The target was a DUF5622 domain-containing protein from Thermoprotei.

Target sequence: MGLKKGKYVYIKLGEDRYVKVRVFKGRAENVPDKYVVVGPIVKRPPLTARVIDILELPKDVADKILNDIYLS

Starting nanobody, numbered sequentially along the chain: QVQLVESGGGLVQAGDSLRLSCAASGRTVGHFADGWFRQALGKEREFVAVIMWKIGATYYTDSVKGRFTISRDNAKNTVYLQMNSLKPEDTAVYYCARDTEISFYGLFVAEEYDYWGQGTQVTVSS

The two are predicted to dock like this:
Amino acid sequence: MGLKKGKYVYIKLGEDRYVKVRVFKGRAENVPDKYVVVGPIVKRPPLTARVIDILELPKDVADKILNDIYLS
Amino acid sequence: QVQLVESGGGLVQAGDSLRLSCAASGRTVGHFADGWFRQALGKEREFVAVIMWKIGATYYTDSVKGRFTISRDNAKNTVYLQMNSLKPEDTAVYYCARDTEISFYGLFVAEEYDYWGQGTQVTVSS
């Protein structure tokens, strides 16, 4: 049950470009559906938010995040 | 079909600035990214900068960070590369390119780009 603090993170897409995603902690780090985009692109995340740079993500995960943004 | 035409290259001295332009004719259906690559004499074409349509995210190769800025004017279908604090090692033919099948790590790989301009020479003398 991943409904506690830390179920959301922000993915840094670039300078002043962040997107909120839901993290499914029970899924492996390389599975595309581990992260699901749930918000619009914002210039700055909340001060307390965990941030992951997209450059830290595997190819299939990064691509899925981009696809989610473009399909929304 | 998209055609890309670069302009703005030239001969300048170290420390100078130049602004390159890449005018696109035609429209890309769907999503795309516009990038700049450069090729110095005797070297492979290397990634310089990219801007992603809609998202507006940008990336730069390390050697140009803080000196070069990529931007896009959607109304003019034109992408720009503002090049400040130029160094002799920036000397190259600069190419603009458009990638229409976006894969994140493919943004940095010349072989993933579908459309290319003819190139514009930038020469920076010491």
């Amino acid at each position: 049950m991943g409904l506690k603090k830390g179920k959301y993170v922000y993915i840094k897409l670039g300078e002043d470009r962040y997107v909120k995603v839901r993290v499914f902690k029970g899924r492996a780090e390389n599975v595309p559906d581990k992260y699901v985009v749930v918000g619009p692109i914002v210039k700055r995340p909340p001060l307390t938010a965990r941030v992951i740079d997209i450059l830290e993500l595997p190819k299939d995960v990064a691509d899925k995040i981009l696809n989610d943004i473009y399909l929304s | 079909q998209v055609q890309l035409v670069e302009s703005g290259g030239g001969l300048v001295q170290a420390g100078d600035s130049l602004r390159l332009s890449c005018a696109a004719s035609g429209r890309t259906v769907g999503h795309f990214a516009d990038g700049w690559f450069r090729q110095a004499l005797g070297k492979e074409r290397e990634f310089v900068a990219v801007i992603m349509w809609k998202i507006g995210a940008t990336y730069y190769t390390d050697s140009v960070k803080g000196r070069f800025t990529i931007s896009r004017d959607n109304a003019k279908n034109t992408v720009y590369l503002q090049m400040n604090s130029l160094k002799p090692e920036d000397t190259a033919v600069y190419y603009c390119a458009r990638d229409t099948e976006i894969s994140f790590y493919g943004l940095f790989v010349a072989e993933e780009y579908d459309y290319w301009g003819q190139g514009t020479q930038v020469t920076v003398s010491s």

All structures and binding outcomes here were computed, and none was tested by experiment.

The first design carried Y105R in CDR3, where the binder's Tyr105 had hydrogen-bonded to the backbone of target Leu55 and Leu57 and rested against Lys59. Against the starting nanobody, the initial reference, predicted binding was weaker. Arginine lost the Leu55 bond and brought a positive charge beside target Lys59, probably a poor exchange for an aromatic ring.

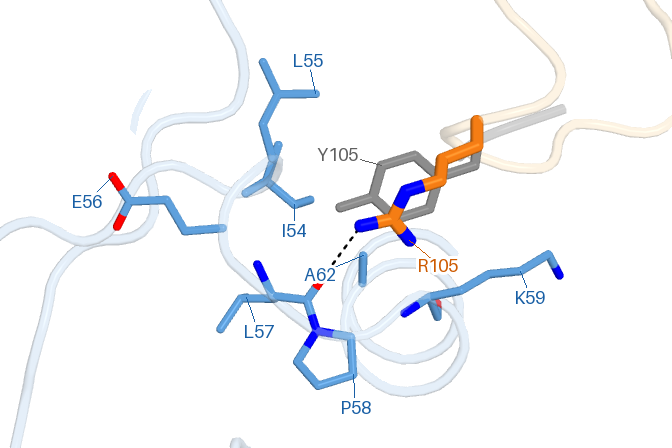
Y105R near target Leu55, Leu57 and Lys59, with the old side chain gray, the new one orange and target residues blue. Only one of the repeated predictions is pictured each time, with dashes for its possible hydrogen bonds; the discussion ignores those that don't recur across predictions.

S103D replaced a CDR3 serine that hydrogen-bonded to target Lys59 and Asp63. This binder was expected to bind far less avidly than the reference. It could not be placed reliably on the target, though repulsion from Asp63 was a plausible cause.

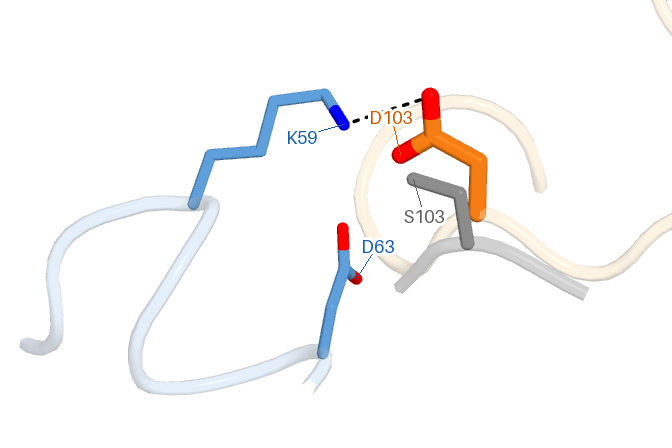
S103D with target Lys59 and Asp63.

K54R altered a CDR2 lysine that only grazed target Tyr70 and Ser72. It made no appreciable difference to predicted binding and was not retained. Arginine formed no lasting contact, suggesting that this side chain contributed little.

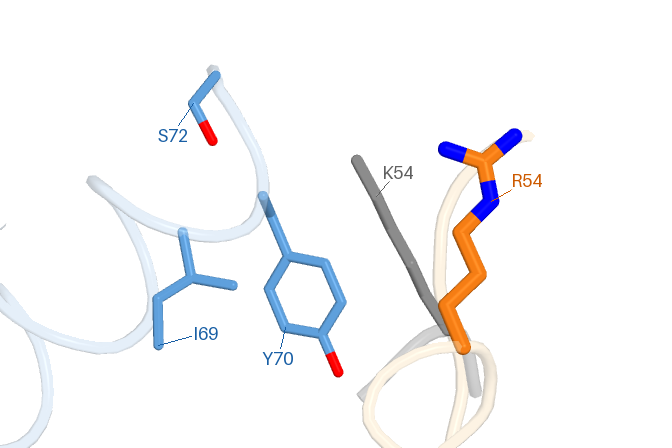
K54R with target Ile69, Tyr70 and Ser72.

W53F/Y59H changed two CDR2 aromatics. The backbone of Trp53 had hydrogen-bonded to target Tyr70, while Tyr59 had bonded to the backbone of target Leu13 and leaned on Leu55. With this pair, the binder likely ranked far above the reference, and it became the new reference. Those contacts survived, His59 added contact with target Gly14, and binder Thr58 gained a backbone-to-backbone hydrogen bond with target Glu15. The smaller histidine may have let CDR2 settle closer to this loop, although neither substitution was tested alone.

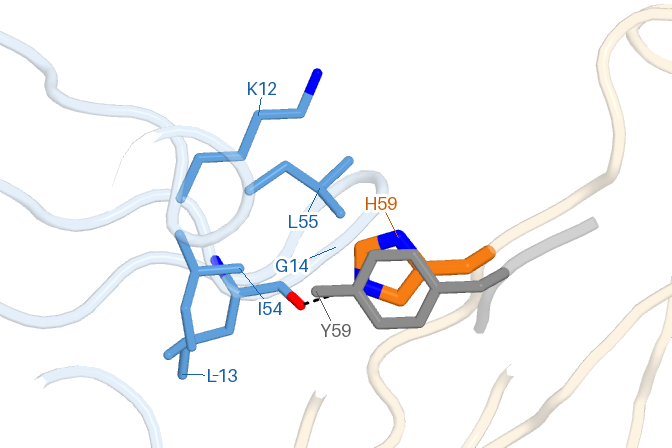
Y59H with target Leu13, Gly14 and Leu55.

In F32L/A57D, the original CDR1 phenylalanine had brushed target Tyr70, and the CDR2 alanine had sat against target Leu13 and Arg17. The binder was expected to bind much less tightly, and no dependable complex emerged. Burying a carboxylate against Leu13 could have been costly despite the nearby arginine, but the loss of the Phe32 ring might equally have been responsible.

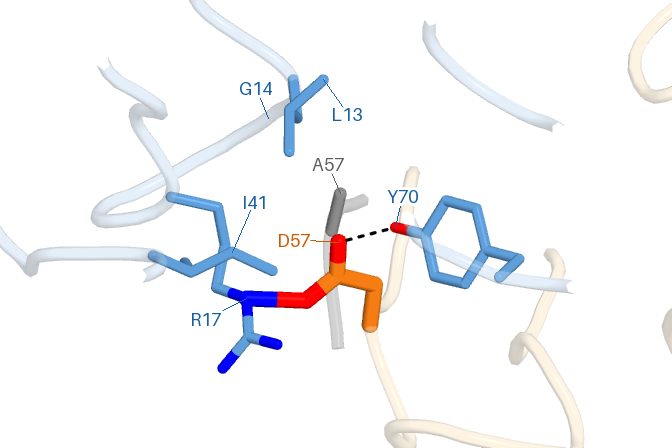
A57D with target Leu13, Gly14 and Arg17.

I55A/G56L changed adjacent CDR2 residues. Ile55 had nestled against target Ile41, Ile69 and Tyr70, with its backbone bonded to Arg17, which Gly56 touched lightly. Predicted binding was far weaker than the reference's, and the binder's placement was uncertain. Alanine may have left a hydrophobic patch uncovered, or leucine may have strained a loop that needed glycine's flexibility.

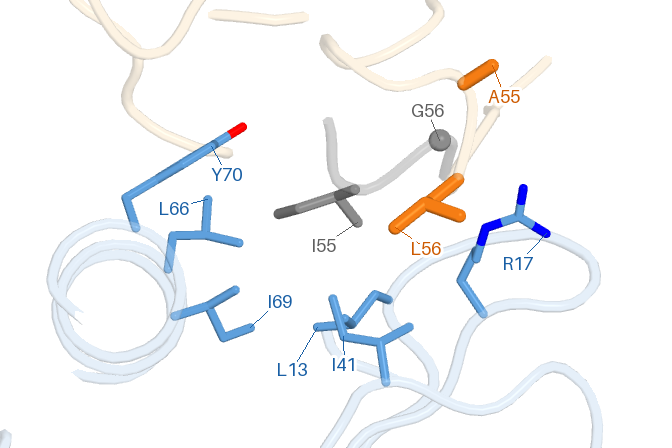
I55A/G56L laid onto the earlier design's pose, with target Arg17, Ile41, Ile69 and Tyr70.

F104L replaced the CDR3 ring that lay among target Ile54, Leu55, Ala62 and Leu66, at a position whose backbone bonded to Asp63. The model indicated much less avid binding than for the reference. Leucine no longer reached Ala62, and binder Tyr105 lost its bond to target Leu57. An aliphatic side chain apparently filled this hydrophobic site less well than a flat ring.

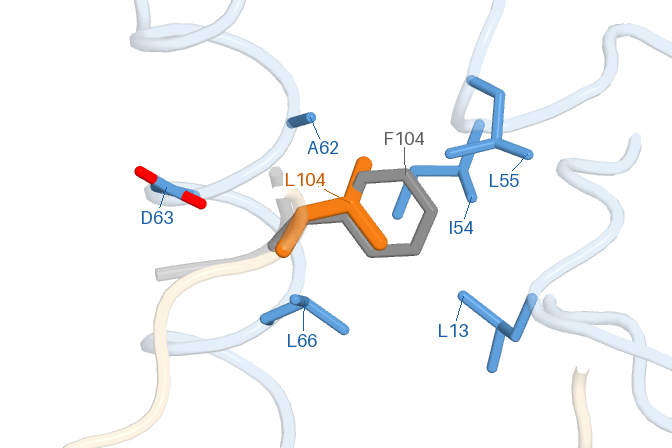
F104L with target Ile54, Leu55, Ala62 and Leu66.

Y105R was then tried on the W53F/Y59H reference, where Tyr105 bonded to the backbone of target Ile54, Leu55 and Leu57 and contacted Leu55 and Lys59. It made predicted binding far weaker. Arginine kept the Leu55 and Leu57 bonds but lost the rest, and binder Phe104 lost contact with target Ala62, as it had with the earlier Y105R. Hydrogen bonding alone seemed insufficient to replace tyrosine.

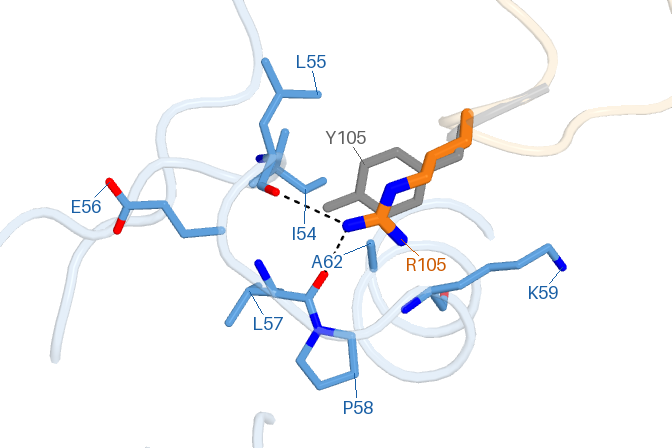
Y105R with target Ile54, Leu55, Leu57 and Lys59.

S103D also recurred on this reference, in which Ser103 only skimmed target Asp63. The binder likely ranked far below the reference. Aspartate formed a salt bridge with target Lys59, and binder His31 gained a hydrogen bond to target Tyr70, but the new carboxylate lay close to Asp63. Repulsion between the acids probably outweighed these gains.

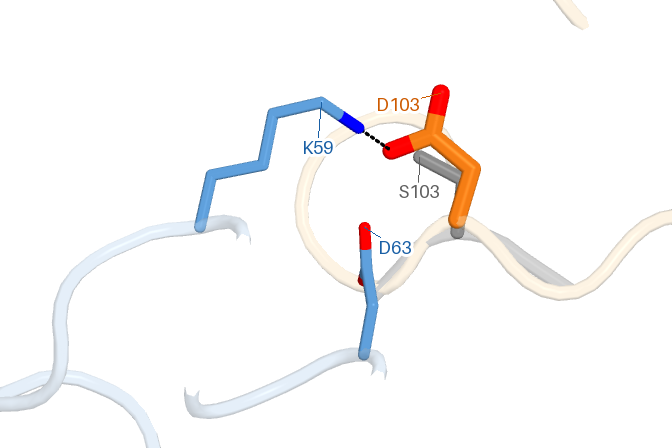
S103D beside target Lys59 and Asp63.

G30N replaced a CDR1 glycine that had no persistent contact with the target. The binder was expected to bind more tightly, and this design became the reference. Asn30 also stayed clear of the target, but binder Phe32 now lay against target Leu66 and Tyr70, while binder His31 withdrew from Tyr70. The benefit was presumably indirect, arising from a reshaped loop.

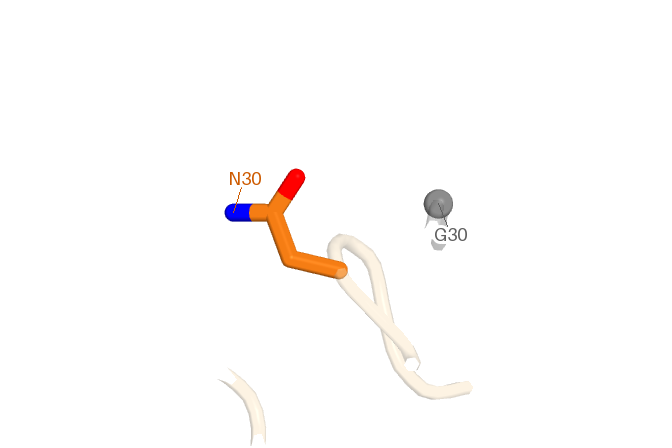
G30N, with no target residue close enough to be drawn.

Y105H put a smaller ring in place of the tyrosine that bonded to the backbone of target Leu55 and Leu57 and lay along Lys59. Predicted binding was weaker than the reference's. Histidine still met Lys59 but made neither bond, probably for lack of reach, and binder Met52 lost contact with target Leu66.

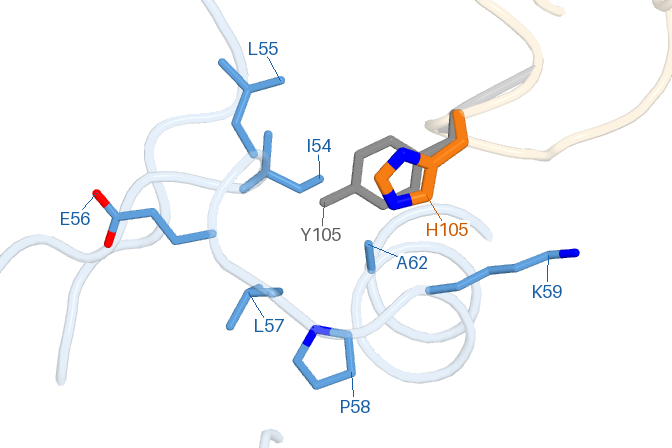
Y105H with target Leu55, Leu57 and Lys59.

H59Y/F104L replaced the histidine at target Leu13, Gly14 and Leu55 and the phenylalanine at target Ile54, Leu55, Ala62 and Leu66. This binder was expected to bind less avidly than the reference. Leu104 preserved its predecessor's contacts this time, but Tyr59 lost Gly14, and binder Thr58 and Tyr60 both parted from target Glu15. That fitted the idea that His59 helped seat CDR2, although the penalty could not be assigned to either substitution.

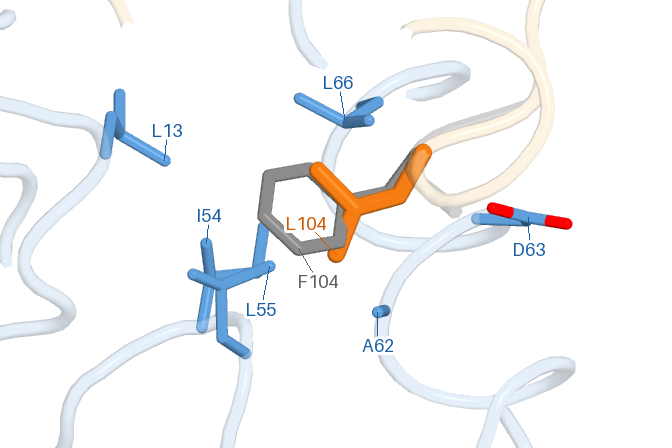
F104L with target Ile54, Leu55, Ala62 and Leu66.

F53Y added a hydroxyl to a CDR2 residue that bonded to target Tyr70 through its backbone. It left predicted binding essentially unchanged and was not carried forward. The bond persisted, as it had with tryptophan and phenylalanine, so the identity of the ring seemed secondary.

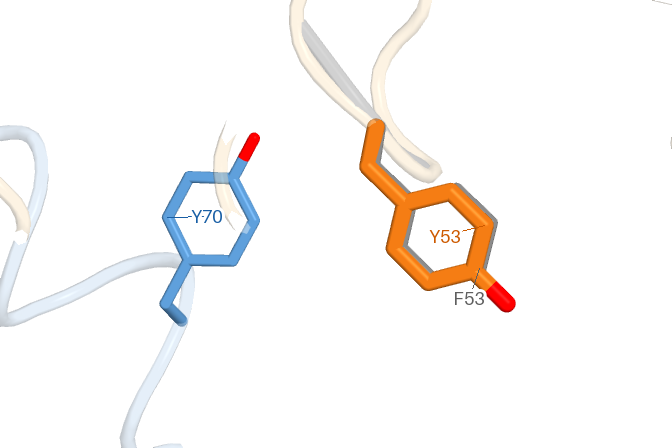
F53Y with target Tyr70.

F104Y added a hydroxyl to the ring seated among target Ile54, Leu55, Ala62 and Leu66. The binder likely ranked below the reference. Tyrosine retained these contacts, but binder Met52 lost target Leu66 and binder His59 lost target Leu55. A polar tip in this hydrophobic site may have nudged CDR2 away.

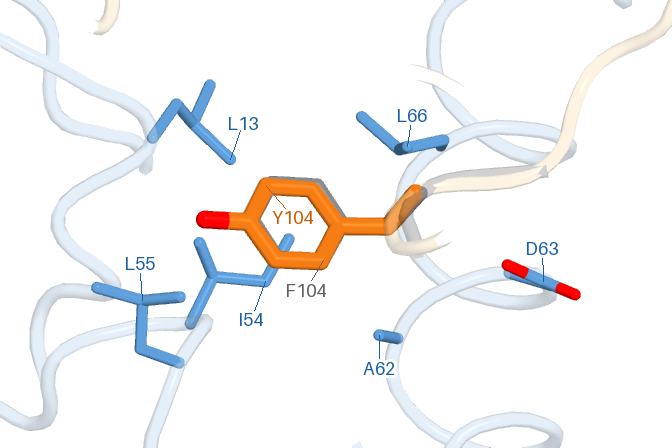
F104Y with target Ile54, Leu55, Ala62 and Leu66.

I102L/F104H changed two CDR3 residues. Ile102 had covered target Leu66, Asn67 and Tyr70, and Phe104 had occupied the adjoining hydrophobic site. The binder was expected to bind much less tightly, and its position on the target was unresolved. Polar histidine probably suited that site poorly, though the different branching of Leu102 could also have mattered.

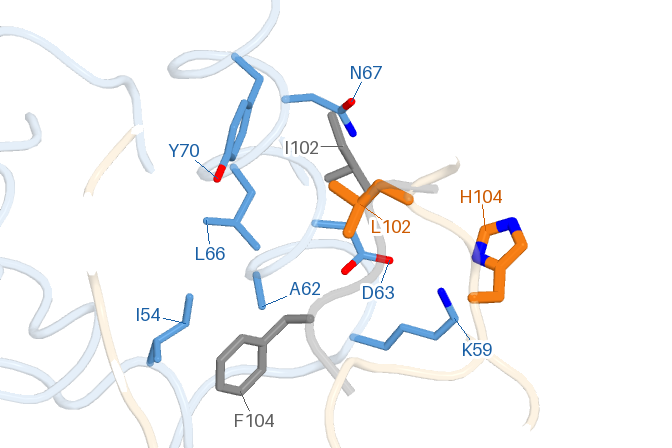
I102L/F104H laid onto the earlier design's pose, with target Ile54, Ala62, Leu66, Asn67 and Tyr70.

T58Y/F104Y replaced the threonine whose backbone paired with that of target Glu15, along with the phenylalanine between target Leu55 and Leu66. Relative to the reference, computed binding was far weaker. Tyr58 lay against Glu15 without the backbone bond, and binder His59 lost target Gly14 in addition to the losses seen with F104Y alone. Because F104Y alone had cost less, T58Y appeared to add its own penalty, perhaps by prying CDR2 from the target loop.

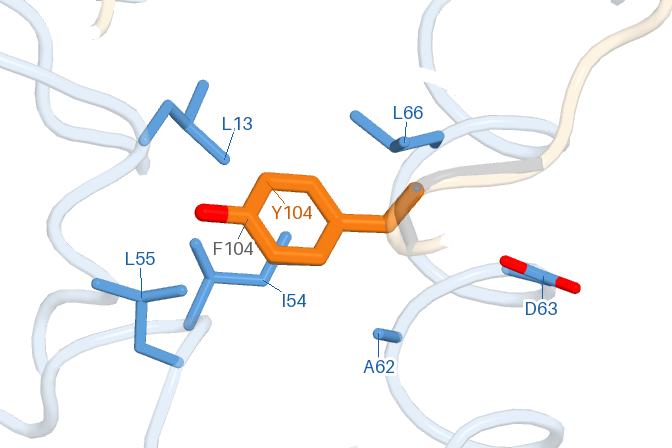
F104Y with target Leu13, Ile54, Leu55, Ala62 and Leu66.

Y105G removed the side chain that bonded to the backbone of target Leu55 and Leu57 and rested on Lys59. This binder was predicted to bind less avidly than the reference. Glycine held no stable contact, and binder Met52 again lost target Leu66. Like arginine and histidine, it apparently could not supply tyrosine's combination of ring surface and a well-placed hydroxyl.

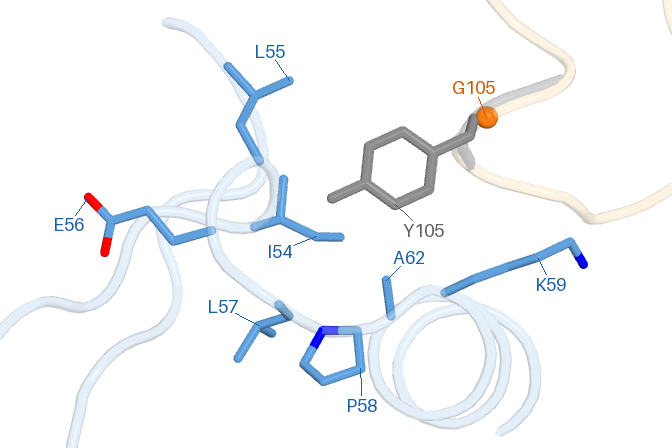
Y105G with target Leu55, Leu57 and Lys59.

The best design overall was therefore G30N/W53F/Y59H, which had a confidently modelled interface and was predicted to bind far better than the starting nanobody.

Final sequence: QVQLVESGGGLVQAGDSLRLSCAASGRTVNHFADGWFRQALGKEREFVAVIMFKIGATHYTDSVKGRFTISRDNAKNTVYLQMNSLKPEDTAVYYCARDTEISFYGLFVAEEYDYWGQGTQVTVSS

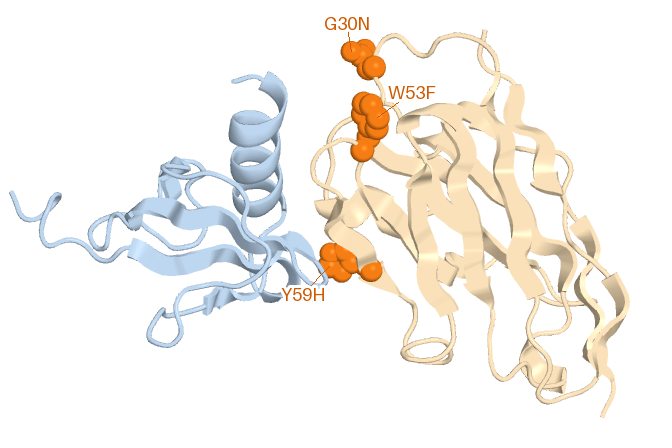
The whole final complex, with the target pale blue, the binder pale orange and side chains that differ from the start shown as orange spheres.

Taken together, the predictions favored a binder that covered the target's hydrophobic helical surface while hydrogen-bonding to exposed backbone at its edges. In CDR3, position 104 was best served by phenylalanine among target Ile54, Leu55, Ala62 and Leu66, and position 105 by tyrosine reaching the backbone of target Leu55 and Leu57. Position 103 favored small, neutral serine over aspartate. Binder Ile102 and Phe32 supplied hydrophobic cover for target Leu66 and Tyr70, with Phe32 apparently helped by Asn30 outside the interface.

In CDR2, the favored arrangement had Ile55 against target Ile41, Ile69 and Tyr70, followed by compact Gly56, Ala57 and Thr58, and then His59 along the target's Leu13 to Glu15 stretch. Support for these residues came from paired substitutions and was less specific. Positions 53 and 54 tolerated conservative changes. The predictions argued against an acid beside target Asp63, a leucine or polar ring at 104, a shorter or positively charged side chain at 105, and added bulk where CDR2 met the target's loop.